Researcher: The target is an MmcQ/YjbR family DNA-binding protein from Streptomyces: MTTPNAGPAPDPAPQGSDPAPDPAAGTDPAPERTLPSDVVHAHCMTMPHVTYDNVFGPQTTCYRVGGKIFLMLGQDADPQYATFSYDPEESLVLRATYPSVVPGYYSNKRLSNTVYYDGRIEPEQTLDWISESYAIVFAKLPRKVRDELAARPDA

The starting antibody Fv, numbered sequentially along each chain, is: VH: QVQLVQSGAEVKKPGASVKVSCKASGYTYTSYWMNWMRQAPGQGLEWMGWIMIKAGAAKYADKFQGRVTFTLDTSISTAYMELSRLRSDDTAVYYCARGLSYYQPGAYWGQGTLVTVSS VL: DVVMTQSPLSLPVTLGQPASISCRSSQSFGPYVVSFGLHWYLQKPGQSPQLLIYKVSNRDSGVPDRFSGSGSGTDFTLKISRVEAEDVGVYYCMQSVQHPITFGQGTKLEIK

Modeller: All structures and binding outcomes here are computational predictions, not measurements.

Researcher: What does heavy-chain Ala57 to Val do in the first trial?

Modeller: The variant is expected to be a much stronger binder and becomes the incumbent, the design that subsequent substitutions build on. In CDR-H2, Ala57 touches the target's Phe138, while valine reaches Pro48 too. Its branched side chain probably fills this hydrophobic patch better. Neighbouring contacts also shift, with heavy-chain Lys54 gaining a salt bridge to the target's Glu132.

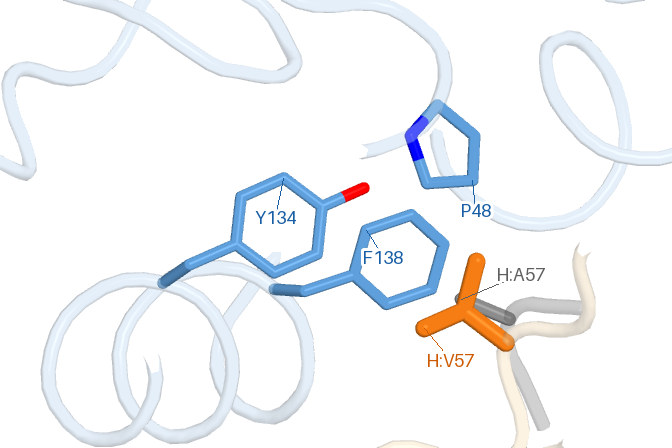
Heavy-chain Ala57 to Val, with the old side chain gray, the new one orange, and target Pro48, Tyr134 and Phe138 blue. These views use one predicted model apiece and draw its polar contacts as dashes; the description keeps to bonds found in a majority of the models.

Researcher: What about light-chain Tyr32 to Met with light-chain Phe36 to His?

Modeller: That is a far poorer predicted binder. In CDR-L1, methionine keeps tyrosine's contacts with the target's Pro36 and Val39 but loses Pro123. Histidine gives up phenylalanine's packing against the target's Glu124 and Leu127. Either loss could contribute.

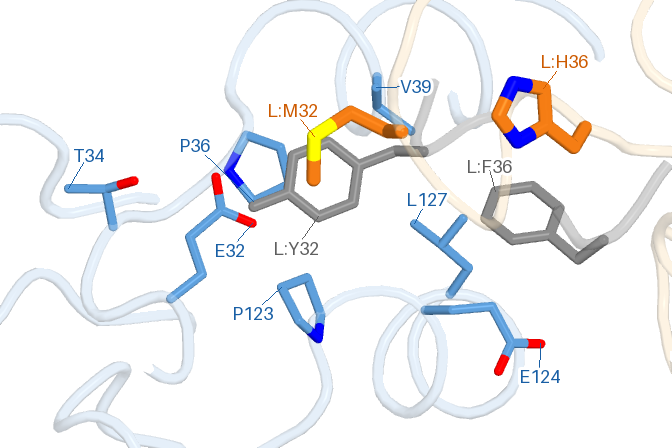
Light-chain Tyr32 to Met and Phe36 to His, with target Pro36, Val39, Pro123, Glu124 and Leu127.

Researcher: And heavy-chain Ser101 to Asn?

Modeller: It is predicted to destabilize the complex. This CDR-H3 residue keeps its hydrogen bond to the target's Glu124 and adds packing against Asp128, so the contacts do not explain the decline.

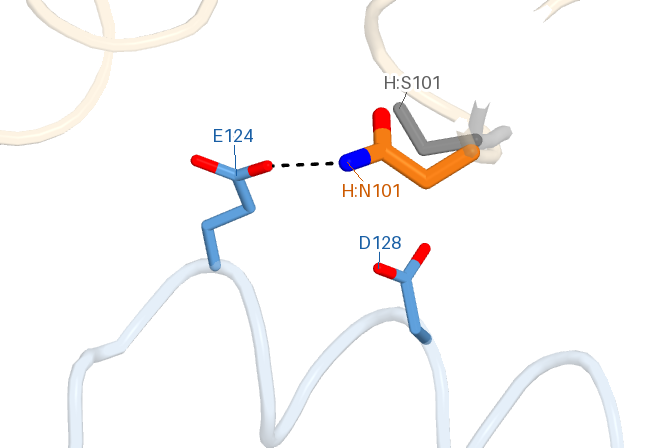
Heavy-chain Ser101 to Asn, with target Glu124 and Asp128.

Researcher: How do heavy-chain Met52 to Val and Tyr102 to Ser fare together?

Modeller: They give a much poorer predicted binder, with no reliable placement on the target. In the incumbent, Met52 in CDR-H2 rests against the target's Met47, Tyr134 and Ala135. Tyr102 in CDR-H3 contacts the target's His43 and Met47 and hydrogen-bonds to Thr46. Shorter side chains plausibly leave gaps, though their separate effects are unknown.

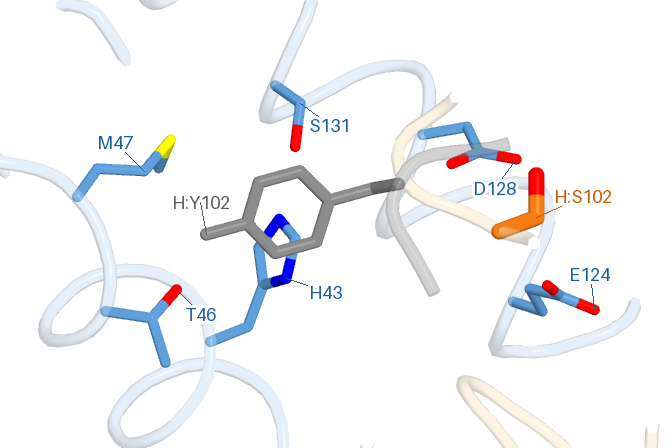
Heavy-chain Tyr102 to Ser, overlaid on the incumbent's pose, with target His43, Thr46 and Met47.

Researcher: What about heavy-chain Lys59 to Thr with heavy-chain Tyr103 to Gln?

Modeller: This variant is expected to be a far weaker binder, and its position is uncertain. Lys59 in CDR-H2 hydrogen-bonds to the target's Thr46 backbone, which threonine may not reach. Tyr103 in CDR-H3 hydrogen-bonds to the target's His43 and lies against both it and Leu127. Glutamine can form hydrogen bonds but has no ring for such packing.

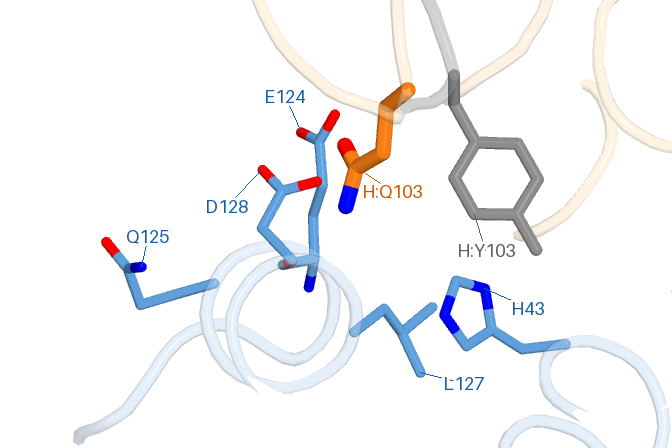
Heavy-chain Tyr103 to Gln, overlaid on the incumbent's pose, with target His43 and Leu127.

Researcher: And light-chain Phe36 to Met?

Modeller: Predicted binding is about the same, so the incumbent stays. Methionine covers the target's Glu124 and Leu127 as phenylalanine does, although light-chain Lys55 loses its salt bridge to Glu124. A flexible hydrophobic side chain seems able to replace the ring.

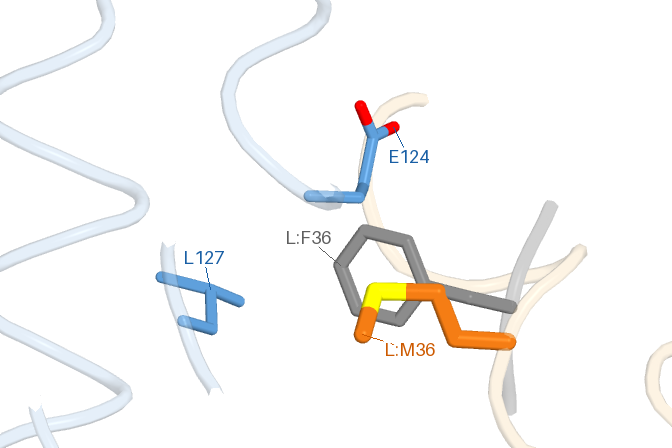
Light-chain Phe36 to Met, with target Glu124 and Leu127.

Researcher: What happens with heavy-chain Tyr103 to Asn and light-chain Tyr32 to Glu?

Modeller: Together they are predicted to destabilize the complex greatly, leaving no dependable binding arrangement. The heavy-chain ring against the target's His43 and Leu127 is gone, as is the light-chain ring against Pro36, Val39 and Pro123. Smaller polar or charged groups probably suit these largely nonpolar surfaces poorly.

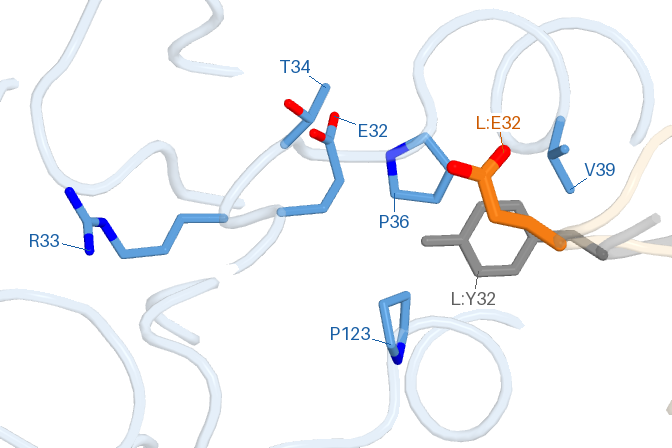
Light-chain Tyr32 to Glu, with target Pro36, Val39 and Pro123.

Researcher: How does heavy-chain Lys59 to His compare?

Modeller: It is a comparable predicted binder and is not carried forward. Histidine trades the hydrogen bond to the target's Thr46 backbone for one to Asp154 and contact with Pro48. These may roughly balance.

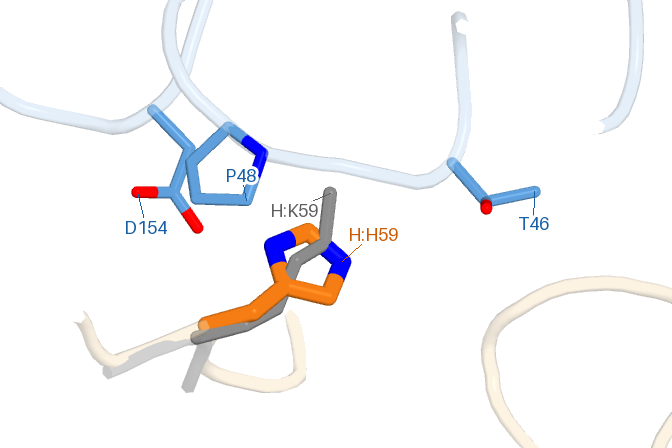
Heavy-chain Lys59 to His, with target Thr46, Pro48 and Asp154.

Researcher: What about heavy-chain Trp33 to Leu with light-chain Ser35 to Lys?

Modeller: The pair is predicted to stabilize the complex, and both join heavy-chain Val57 in the new incumbent. In CDR-H1, leucine loses tryptophan's contact with the target's Ser131. In CDR-L1, where serine has no lasting partner, lysine forms a salt bridge with Glu32 of the target. Heavy-chain Tyr102 also picks up Ser131. The charge pairing is a plausible source of the gain, but this trial does not separate the substitutions.

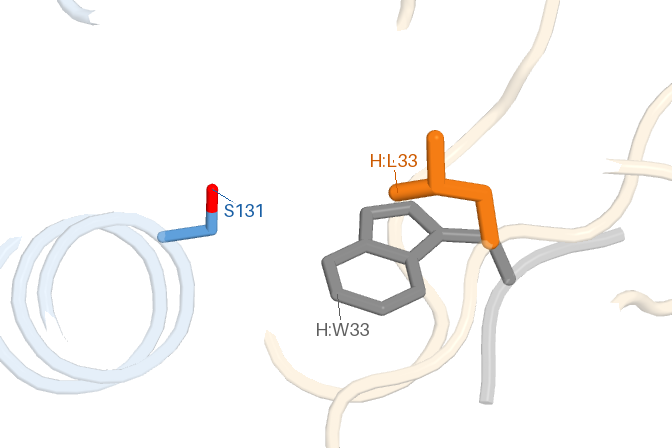
Heavy-chain Trp33 to Leu, with target Ser131.

Researcher: And heavy-chain Lys54 to Trp with heavy-chain Tyr103 to Lys?

Modeller: A much weaker binder is expected, with no trustworthy model of its contacts. Lys54 in CDR-H2 lies along the target's Ala135 and Ile136 and forms a salt bridge with Glu132, which tryptophan cannot do. Lysine at 103 puts a flexible, charged chain where a ring meets the target's His43 and Leu127. Either could be costly.

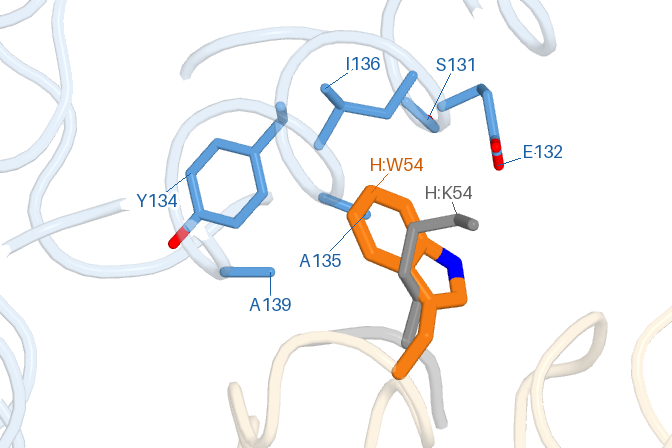
Heavy-chain Lys54 to Trp, overlaid on the incumbent's pose, with target Glu132, Ala135 and Ile136.

Researcher: What do heavy-chain Lys59 to Ser and Tyr103 to Phe do?

Modeller: They make a far poorer predicted binder. Serine touches the target's Pro48 but loses the salt bridge that Lys59 makes to Asp154 in this incumbent. Phenylalanine leaves the target's His43 and Leu127 and only grazes Glu124 and Asp128. Heavy-chain Ser101 and Tyr102 lose contacts too, suggesting a wider disturbance of CDR-H3.

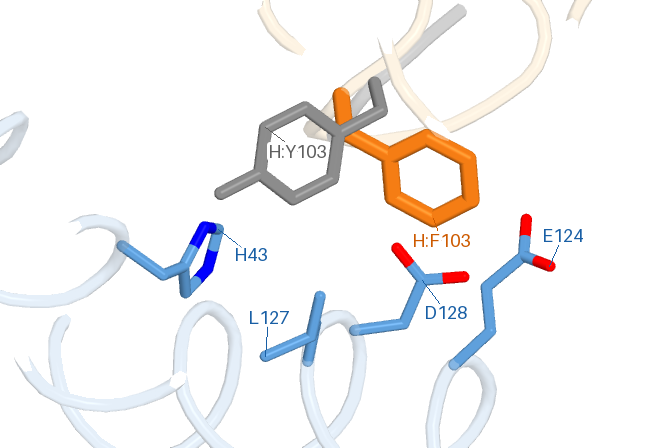
Heavy-chain Tyr103 to Phe, with target His43, Glu124, Leu127 and Asp128.

Researcher: How about light-chain Lys35 to Ile?

Modeller: This is predicted to destabilize the complex severely, and the antibody cannot be placed with confidence. Isoleucine has no charge to pair with the target's Glu32. Earlier designs manage with serine here, however, so isoleucine may also fit badly, or the salt bridge may matter more once heavy-chain Trp33 is gone.

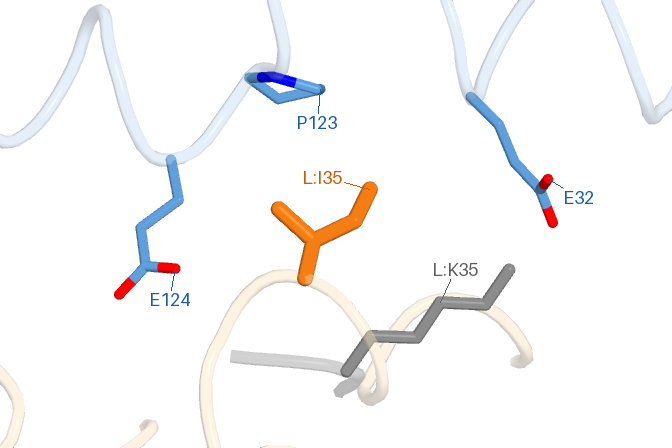
Light-chain Lys35 to Ile, overlaid on the incumbent's pose, with target Glu32, Pro123 and Glu124.

Researcher: And light-chain Phe36 to Tyr?

Modeller: Expected binding is essentially unchanged, so phenylalanine stays. Tyrosine preserves the packing against the target's Pro123, Glu124 and Leu127 and adds a hydrogen bond to the Glu124 backbone. That bond may only repay the cost of taking a hydroxyl out of water.

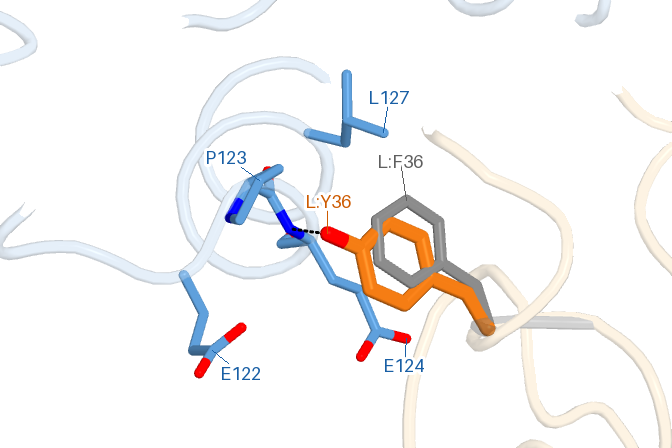
Light-chain Phe36 to Tyr, with target Pro123, Glu124 and Leu127.

Researcher: What happens with heavy-chain Ala55 to Ile and light-chain Phe36 to Arg?

Modeller: The result is expected to be a far weaker binder. In CDR-H2, isoleucine adds the target's Tyr134 to alanine's contacts with Ala135 and Phe138, but heavy-chain Met52 and Lys54 lose their hold on Ala135. Arginine keeps none of phenylalanine's packing. Crowding in the heavy-chain loop, lost light-chain packing, or both could be responsible.

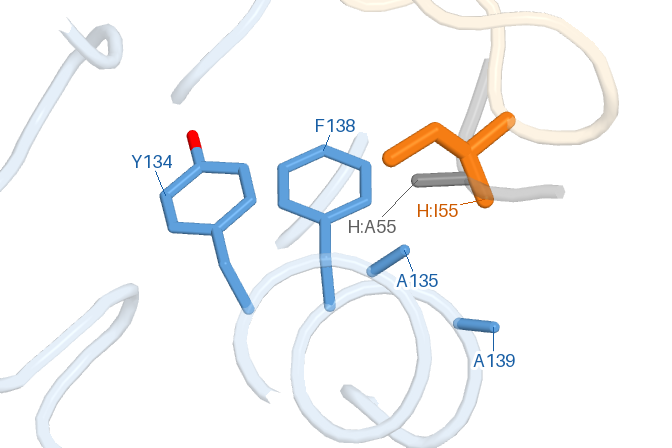
Heavy-chain Ala55 to Ile, with target Tyr134, Ala135 and Phe138.

Researcher: What about heavy-chain Tyr103 to Phe alone?

Modeller: It is a much poorer predicted binder, with no well-defined position on the target. Only the hydroxyl is removed, which suggests that the hydrogen bond to the target's His43 helps anchor the ring against that residue and Leu127.

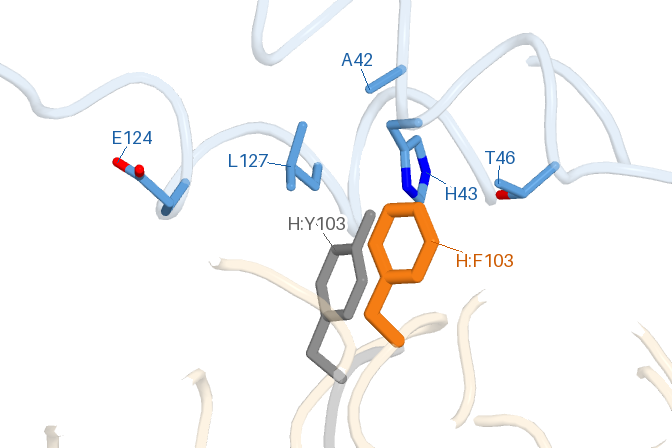
Heavy-chain Tyr103 to Phe, with target His43, Thr46 and Leu127.

Researcher: And heavy-chain Tyr103 to Glu with light-chain Phe36 to Thr?

Modeller: These are predicted to destabilize the complex greatly, and the new contacts are uncertain. Both rings that meet the target's Leu127 disappear. Glutamate may also be repelled by the target's nearby Glu124 and Asp128.

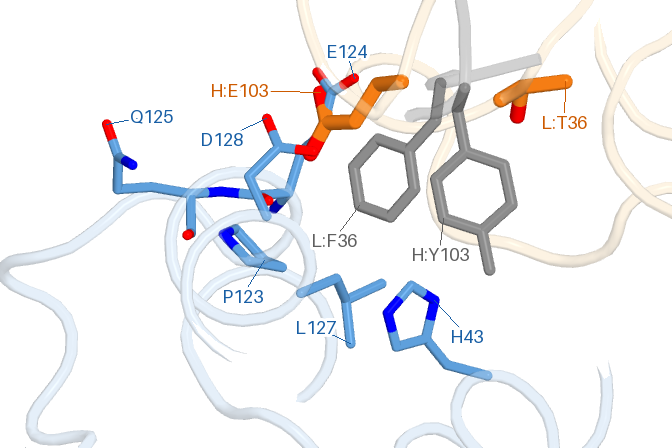
Heavy-chain Tyr103 to Glu and light-chain Phe36 to Thr, overlaid on the incumbent's pose, with target His43, Glu124, Leu127 and Asp128.

Researcher: How do heavy-chain Ser101 to Gly and light-chain Phe36 to Leu fare?

Modeller: They give a similar predicted binder, and the incumbent remains. Glycine loses the hydrogen bond to the target's Glu124 and just brushes Asp128. Leucine keeps contact with Glu124 but not Pro123 or Leu127. The contacts do not explain why these losses are tolerated.

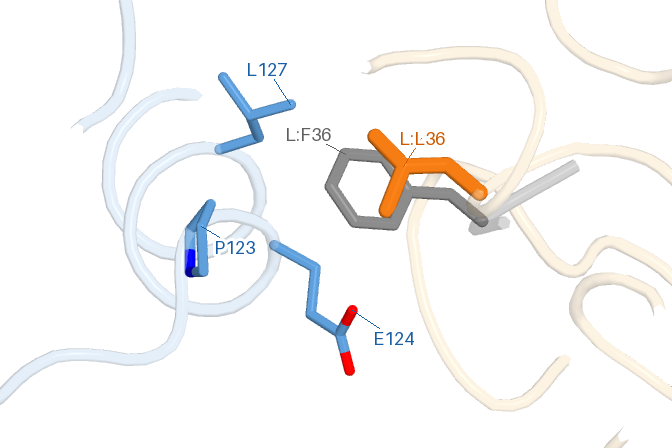
Light-chain Phe36 to Leu, with target Pro123, Glu124 and Leu127.

Researcher: Which design ranks highest overall?

Modeller: The one with heavy-chain Ala57 to Val, heavy-chain Trp33 to Leu and light-chain Ser35 to Lys. It is expected to be a much stronger binder than the start, with moderate confidence in its modelled interface.

Its sequence is: VH: QVQLVQSGAEVKKPGASVKVSCKASGYTYTSYLMNWMRQAPGQGLEWMGWIMIKAGVAKYADKFQGRVTFTLDTSISTAYMELSRLRSDDTAVYYCARGLSYYQPGAYWGQGTLVTVSS VL: DVVMTQSPLSLPVTLGQPASISCRSSQSFGPYVVKFGLHWYLQKPGQSPQLLIYKVSNRDSGVPDRFSGSGSGTDFTLKISRVEAEDVGVYYCMQSVQHPITFGQGTKLEIK

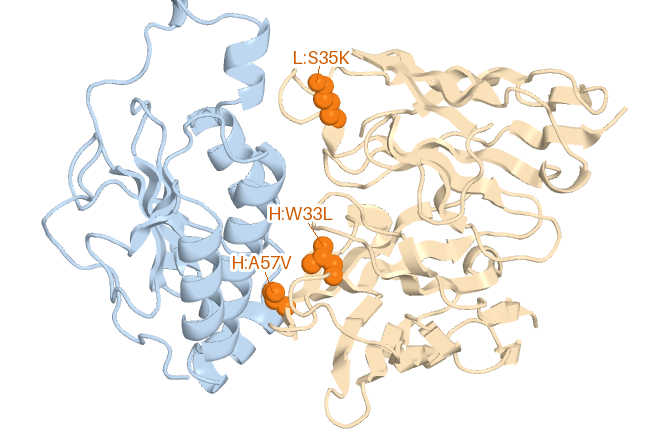
The final complex, with the target pale blue, the binder pale orange and side chains that differ from the start as orange spheres.

Researcher: What does this target want from a binder?

Modeller: The predictions favor tyrosine at heavy-chain 103, packing against the target's His43 and Leu127 and hydrogen-bonding to His43. Even phenylalanine falls far short. Heavy-chain Tyr102 and Met52 cover the target's Met47, and light-chain Tyr32 covers its Pro36 and Val39. These look worth keeping, though that evidence comes from paired substitutions.

Valine is favored over alanine at heavy-chain 57, by the target's Pro48 and Phe138. Light-chain 36 accepts a sizeable, mostly hydrophobic side chain: Phe, Tyr, Met or, alongside heavy-chain Gly101, Leu. Lysines meet the target's acidic residues, with the clearest support for light-chain Lys35 against Glu32. Heavy-chain Lys54 pairs with Glu132, light-chain Lys55 with Glu124, and heavy-chain Lys59 with Asp154, although histidine also serves at 59.

The predictions argue against replacing heavy-chain Tyr103, and against asparagine at heavy-chain 101 or isoleucine at light-chain 35. Less certainly, since each comes with another substitution, they disfavor His, Arg or Thr at light-chain 36 and added bulk at heavy-chain 54 or 55.